The target was the AMP-activated protein kinase glycogen-binding domain-containing protein from Sorangium.

Target sequence: MKRIKLKLHSDEYHLSAVGFLFEAPAPAADPEGVKPFSIRNTVFPEFDLEPGNYVFRFRIRNGSGKFQLFAFDPKTNQSTRAEYDTASGADGLTFRFTVAP

Starting nanobody, numbered sequentially along the chain: QVQLVESGGGLVQPGGSLRLSCAASGFTLRKNANSWVRQAPGEGFEWVSSIFRSGTTYDGDSAKGRFTTSRDDAKNTLYLQMSNLQPEDTGVYYCATLRIDGRDDADLSWGQGTQVTVSS

In silico complex, binder last:
């Protein structure tokens, strides 16, 4: 397992996202390892994840434009970054990242 | 057609109780991951609790000891029983479902929300 930290970044004051983190491909039934959570600009949730490909499906509120999501390993400072641009918020965004062996 | 409809919100005094419902159509709640989420006025989203196929629940800090999430499979309905409500519990409460079909992606479905107001 690797300890992975997620970060939500925006120039906005009150940005939040809520959703589900899971290893891809999504399981066909009762999804072990699906992790519900919320994230804000000031809170950096951490997860112990096996190596693999991960998806965070999320909704965001109070976005007025651009924001970024990061997944990074604090020990190595290696990171995955995605940029988003949503003028009015969005209900079903996707953030993908890989946890290396 | 996939739909989630929340109900049961309203005005309640501090210390009061409410039961929220989330009726699902177009898919089966039991097969999927289901969450209650809330948003207070001027605040961001806060995850409240989740229930999985087994009936196992996971609760956020705000829910522990006061809120209970359950599911009625026959009615395809998710419930949130809230007790000892306080003004800080005021907000719009949503249900959300991660619909899982064995593909790389899953679909996130979201209701329109139900307003809970805790005020004297």
């Amino acid at each position: 397992m690797k300890r992975i930290k997620l970060k939500l970044h925006s120039d906005e004051y009150h940005l939040s996202a809520v959703g589900f983190l899971f290893e891809a491909p999504a399981p066909a039934a009762d999804p072990e390892g699906v992790k519900p959570f919320s994230i804000r600009n000031t809170v950096f949730p951490e997860f112990d994840l096996e190596p693999g490909n991960y998806v965070f499906r999320f909704r965001i509120r109070n976005g007025s434009g651009k924001f970024q999501l990061f997944a990074f390993d604090p020990k190595t400072n290696q990171s995955t970054r995605a940029e988003y641009d949503t003028a009015s918020g969005a209900d079903g965004l996707t953030f993908r990242f890989t946890v290396a062996p | 057609q996939v739909q989630l409809v929340e109900s049961g919100g309203g005005l309640v005094q501090p210390g009061g109780s409410l039961r929220l419902s989330c009726a699902a159509s177009g898919f089966t709640l039991r097969k999927n991951a289901n969450s209650w989420v809330r948003q207070a006025p001027g605040e961001g989203f806060e995850w409240v609790s989740s229930i999985f196929r087994s009936g196992t629940t996971y609760d956020g800090d705000s829910a522990k000891g006061r809120f209970t999430t359950s599911r009625d499979d026959a009615k395809n309905t998710l419930y949130l029983q809230m007790s000892n409500l306080q003004p800080e519990d005021t907000g719009v409460y949503y249900c959300a479902t991660l619909r899982i079909d064995g593909r790389d992606d899953a679909d996130l479905s979201w209701g329109q929300g139900t307003q809970v107001t805790v005020s004297s």

All structures and effects described here were computational predictions, and none was measured.

With D104G and L108D in CDR3, the nanobody was predicted to be a better binder than the starting design. L108 had rested against target F20, R57 and F58, whereas D108 formed salt bridges with target R57 and R59. D104 had only grazed the target, and G104 made a backbone hydrogen bond with target A26. Binder D107 also paired with target R57, though D105 lost target R96. Placing an acid beside the arginines plausibly helped, but neither replacement was tested alone. This variant became the working design.

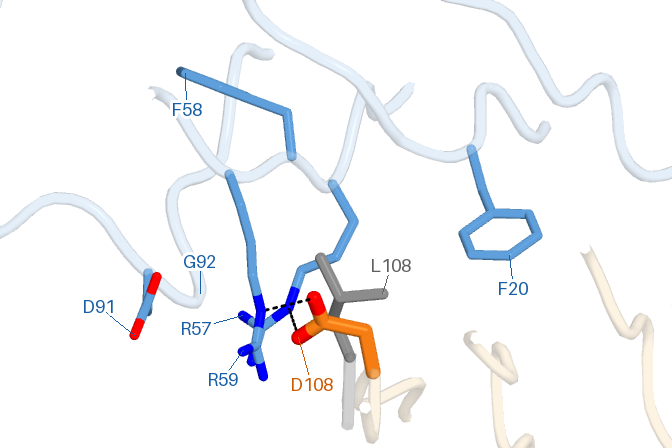
L108D beside target F20, R57, F58 and R59, with the old side chain in gray, the new one in orange and target residues in blue. Throughout, dashed lines are the polar contacts of just the one model drawn; the discussion ignores those that don't recur across predictions.

In terms of binding the target, A33L in CDR1 with F52Y and T56R in CDR2 was predicted to make the binder superior to the working design. L33 met the same target residues as the alanine, F20 and V34. Y52 traded the phenylalanine's broader packing for contact with target E32 and a hydrogen bond to the target V34 backbone. T56 had made no lasting contact, but R56 reached both the carboxylate and the backbone of target E32. Engaging this acidic residue may have driven the gain. All three replacements were carried forward.

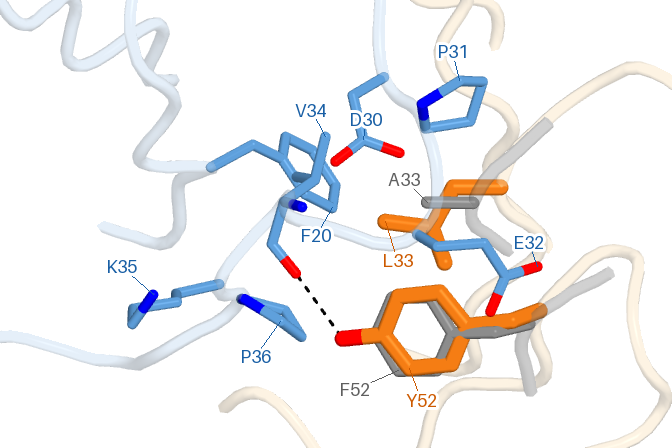
F52Y and A33L with target F20, P31, E32, V34 and P36.

G102A, R103K and A106P were tried in CDR3, and modelled binding rose. P106 kept the alanine's contacts with target F22 and R57 and added V55, while giving up a backbone hydrogen bond to R57. A102 lost the glycine's backbone bond with target A26, and position 103 stayed peripheral. Binder D105 regained its salt bridge with target R96. The proline ring may have fitted this patch better while stiffening the loop. This variant became the working design.

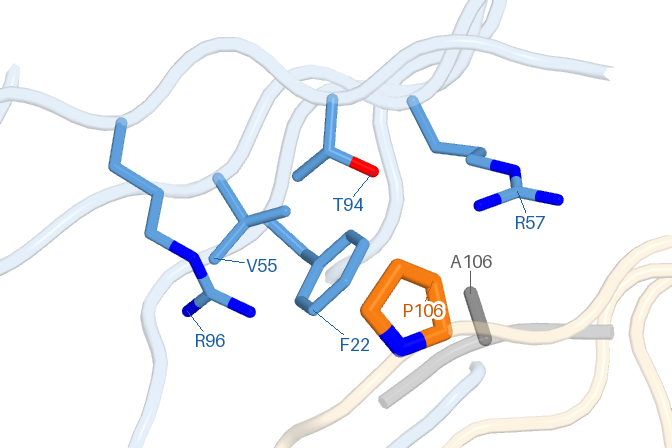
A106P with target F22, V55 and R57.

Engineered into the working design, L33A, R53I and L98I loosened predicted binding sharply. A33 no longer reached target F20 or V34, and I98 in CDR3 kept target F20 and F22 but lost V34. Position 53 in CDR2 lost its backbone hydrogen bond to target E32. Thinner coverage of the hydrophobic patch around target V34 was a plausible cause. The replacements were dropped.

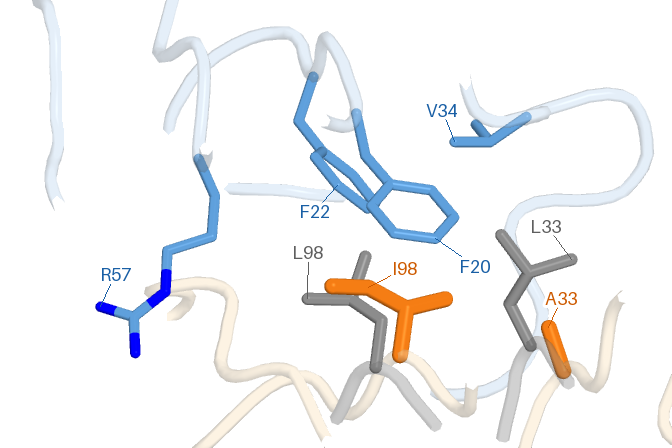
L98I and L33A with target F20, F22 and V34.

With Y52R, R53H and L98Y, the nanobody was predicted to be a far poorer binder than the working design. The complex could not be modelled reliably, so the new contacts were unknown. The variant had removed both the ring lying against target P31 and E32 and the leucine covering target F20, F22 and V34, and was discarded.

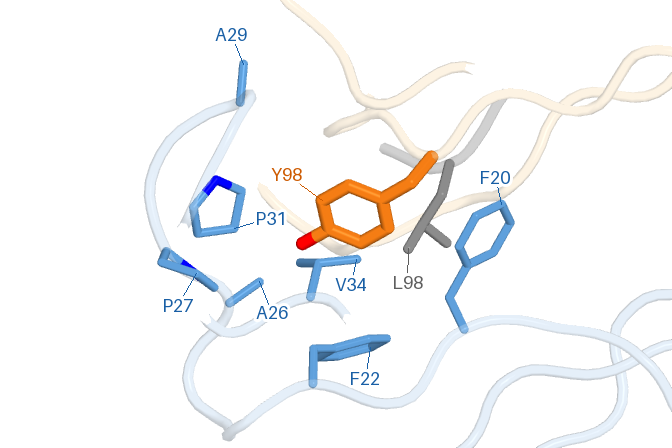
L98Y with target F20, F22, P31 and V34.

For target binding, L33Q, S50E and L98M were expected to leave the binder far inferior to the working design. No dependable binding arrangement emerged. Both leucines had lain against target F20 and V34, and S50 in CDR2 had sat at the edge of target P36. An amide and a charge may have suited this nonpolar surface badly, and the variant was set aside.

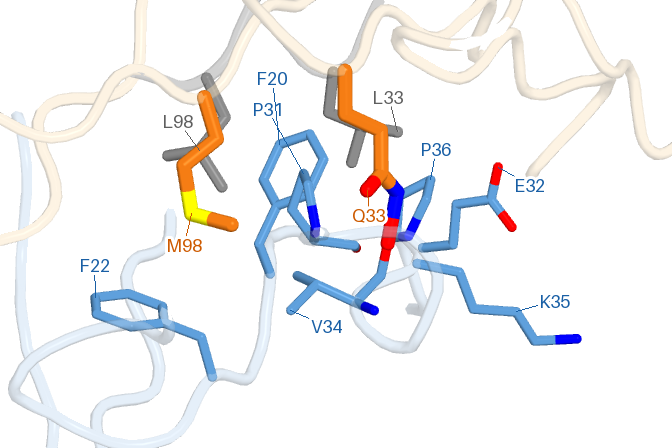
L98M and L33Q with target F20, F22, V34 and P36.

L33W, R56Y and G104F were tried, and modelled binding dropped steeply. The binder's placement was too uncertain to read contacts from. Tyrosine could not reproduce the salt bridge from R56 to target E32, and the large rings at 33 and 104 may have crowded the interface. None was kept.

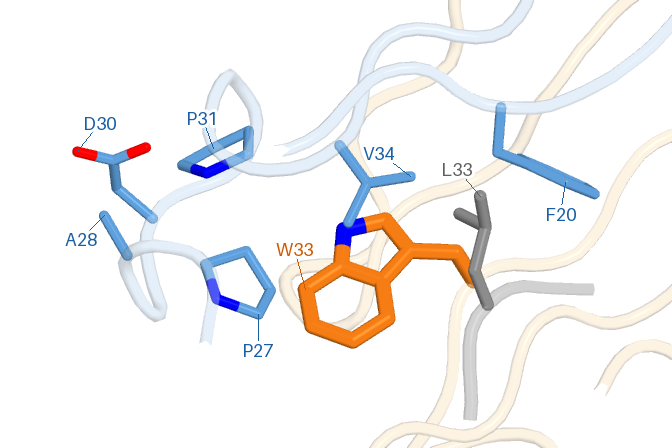
L33W with target F20, P31 and V34.

Introduced into CDR3, L98F, D101T and D107Y weakened predicted binding. F98 retained the leucine's contacts with target F20, F22 and V34 and added R57, while T101 and Y107 only skimmed the target. Elsewhere, binder S35 lost target F20, and the hydrogen bonds from binder R53 to target E32 and binder Y94 to target R61 disappeared. The larger ring may have unsettled the surrounding fit. The working design stood.

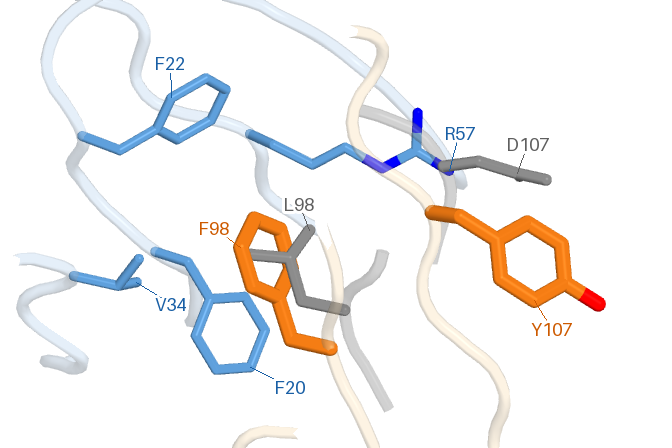
L98F and D107Y with target F20, F22, V34 and R57.

With Y52W, Y58M and D108S, the nanobody was computed to be a much poorer binder than the working design. W52 lay against target P31, E32 and P36, with its hydrogen bond going to the backbone of P31 instead of V34. M58 in CDR2 lost the tyrosine's contact with target P36. S108 gave up the salt bridges to target R57 and R59, a likely contributor to the decline. The variant was rejected.

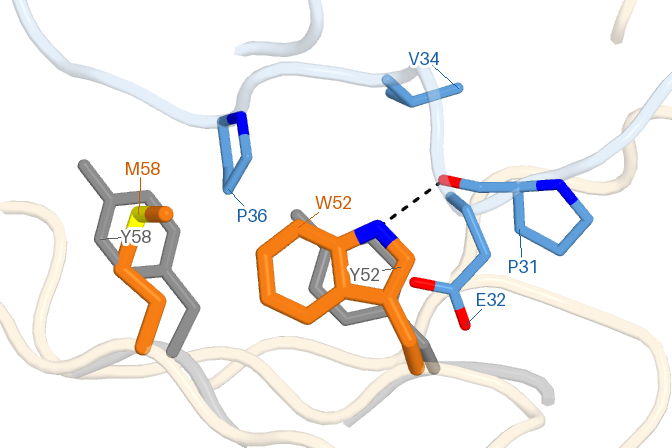
Y52W and Y58M with target P31, E32, V34 and P36.

In terms of binding, Y52W, R53S and I100T were predicted to make the binder far inferior to the working design. W52 again bonded to the backbone of target P31 in place of V34, and S53 lost the backbone bond to target E32. I100 in CDR3 had packed against target F22 and A29, whereas the smaller, more polar threonine only brushed target A26 and P27. Tryptophan at 52 had now appeared in two poor variants, though never alone. These replacements were dropped.

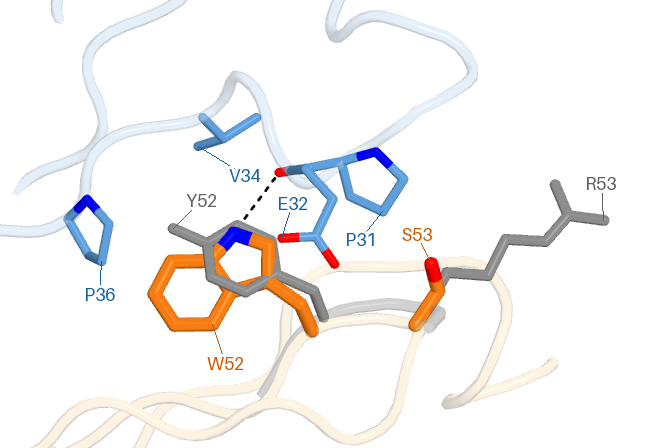
Y52W and R53S with target P31, E32, V34 and P36.

Y52V, S54K and L98M were tried, and computed binding fell heavily, with no trustworthy model of the complex. In the working design, S54 in CDR2 had hydrogen-bonded to target E32 and Y52 had packed against it. Losing the small hydroxyl side chain and the ring may have undone that grip, although the methionine could also have contributed. The variant was not kept.

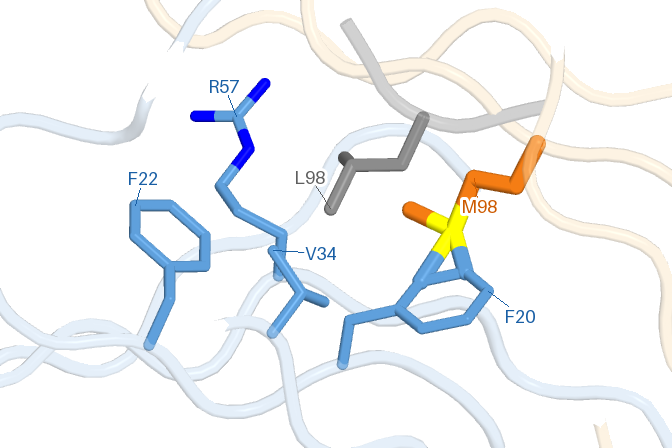
L98M with target F20, F22, V34 and R57.

Built into the working design, L33E, L98G and P106F loosened predicted binding. G98 had no side chain to cover target F20, F22 and V34, but F106 now reached all three, while leaving the proline's partner V55. E33 still touched target F20 and V34 and added P36, bringing a charge to a nonpolar patch. The phenylalanine may have partly filled the space vacated by L98, which would explain why the loss was not larger. The working design stood.

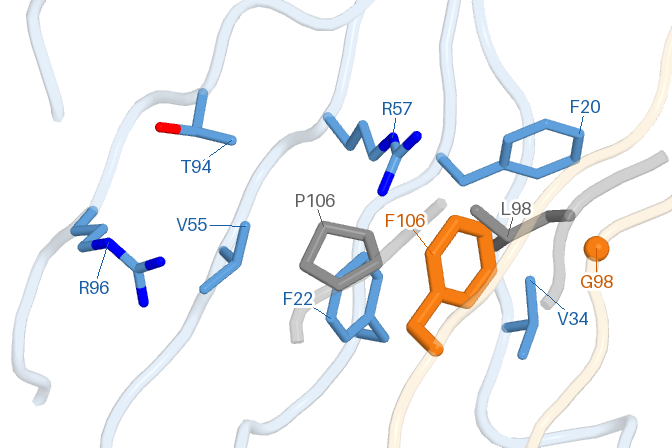
P106F and L98G with target F20, F22, V34, V55 and R57.

With Y52F, R53K and Y58V, the nanobody was predicted to bind on par with the working design. F52 lacked the hydroxyl and its bond to the target V34 backbone, but packed against target E32 and V34. V58 retained target P36, while K53 lost the backbone bond to target E32. The ring at 52 therefore seemed to matter more than its hydroxyl, and a smaller nonpolar residue appeared sufficient at 58. With no gain, the variant was not adopted.

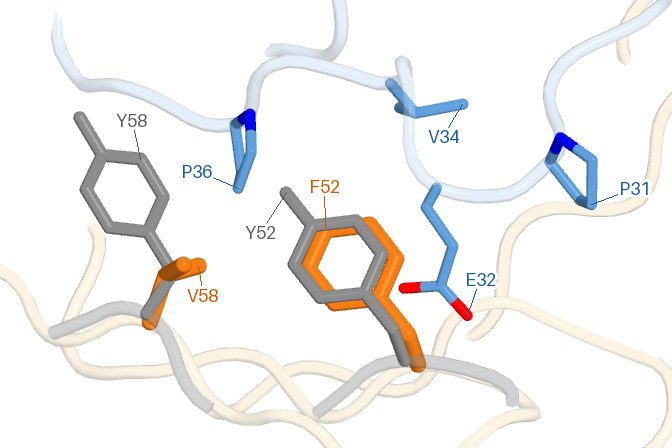
Y52F and Y58V with target P31, E32, V34 and P36.

As to target binding, Y52N and D101Y were expected to make the binder far inferior to the working design. N52 made only glancing contact with target P31, and Y101, replacing an already marginal aspartate, found no stable partner. The nanobody shifted on the target: binder L33 and S35 left target F20, and binder V37 moved from target V18 to P36. This suggested that the ring at 52 helped hold the binder in register. Both replacements were discarded.

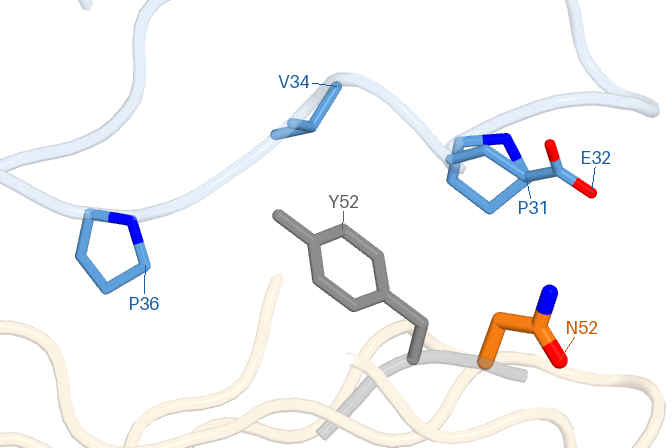
Y52N with target P31, E32, V34 and P36.

R30S, Y58Q and L98F were tried, and modelled binding dropped. Position 30 in CDR1 stayed off the target, and the polar Q58 kept little of the tyrosine's contact with target P36. F98 covered the same target residues as leucine, yet binder S35 again lost target F20 and binder Y94 again lost target R61. The recurrence hinted that phenylalanine at 98 disturbed the fit, though it was never isolated. The variant was set aside.

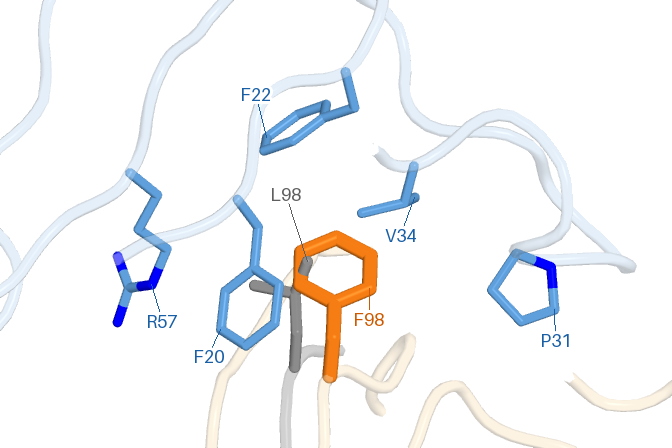
L98F with target F20, F22, P31, V34 and R57.

Engineered into the working design, S50A, Y52I and D108Y greatly loosened predicted binding, and no credible bound structure was obtained. S50 had hardly reached target P36, so the likelier causes were the loss of the ring at 52 and of the acid that paired with target R57 and R59. The replacements were dropped.

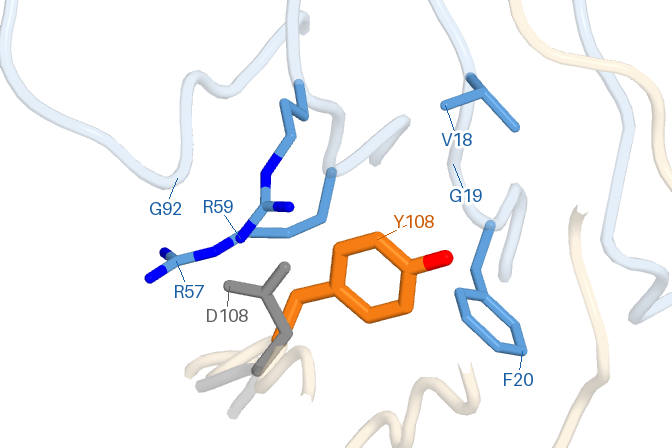
D108Y with target V18, F20, R57 and R59.

The best design overall was the third variant, carrying A33L, F52Y, T56R, G102A, R103K, D104G, A106P and L108D. It had a confidently modelled interface and was predicted to bind far better than the starting nanobody.

Final sequence: QVQLVESGGGLVQPGGSLRLSCAASGFTLRKNLNSWVRQAPGEGFEWVSSIYRSGRTYDGDSAKGRFTTSRDDAKNTLYLQMSNLQPEDTGVYYCATLRIDAKGDPDDSWGQGTQVTVSS

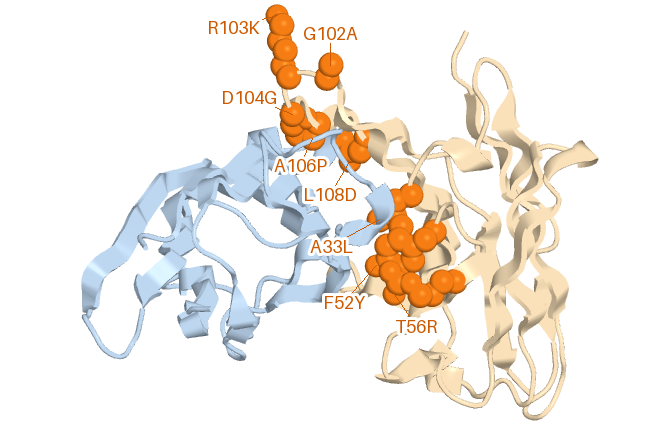
The whole final complex, with the target in pale blue, the binder in pale orange and the side chains that differ from the start as orange spheres.

Because replacements always came in groups, the preferences at single positions remained inferences. The predictions favored a nonpolar center, with binder L33 and L98 over target F20 and V34, and L98, I100 and P106 around target F22. The unchanged framework residues V37, F45 and W47 covered target V18, with F45 and W47 also making backbone hydrogen bonds to target S16 and S38.

Around this center, the predictions favored complementary charges: acids at binder 108 for target R57 and R59 and at 105 for target R96, and R56 with the hydrogen-bonding S54 for target E32. Binder position 52 did best with tyrosine or phenylalanine, position 53 accepted arginine or lysine, and position 58 suited tyrosine or valine against target P36.

The changes to avoid, on these predictions, were replacing either central leucine, putting anything tried other than tyrosine or phenylalanine at 52, and removing the charges at 56 or 108. Every variant that did so fared worse than the working design.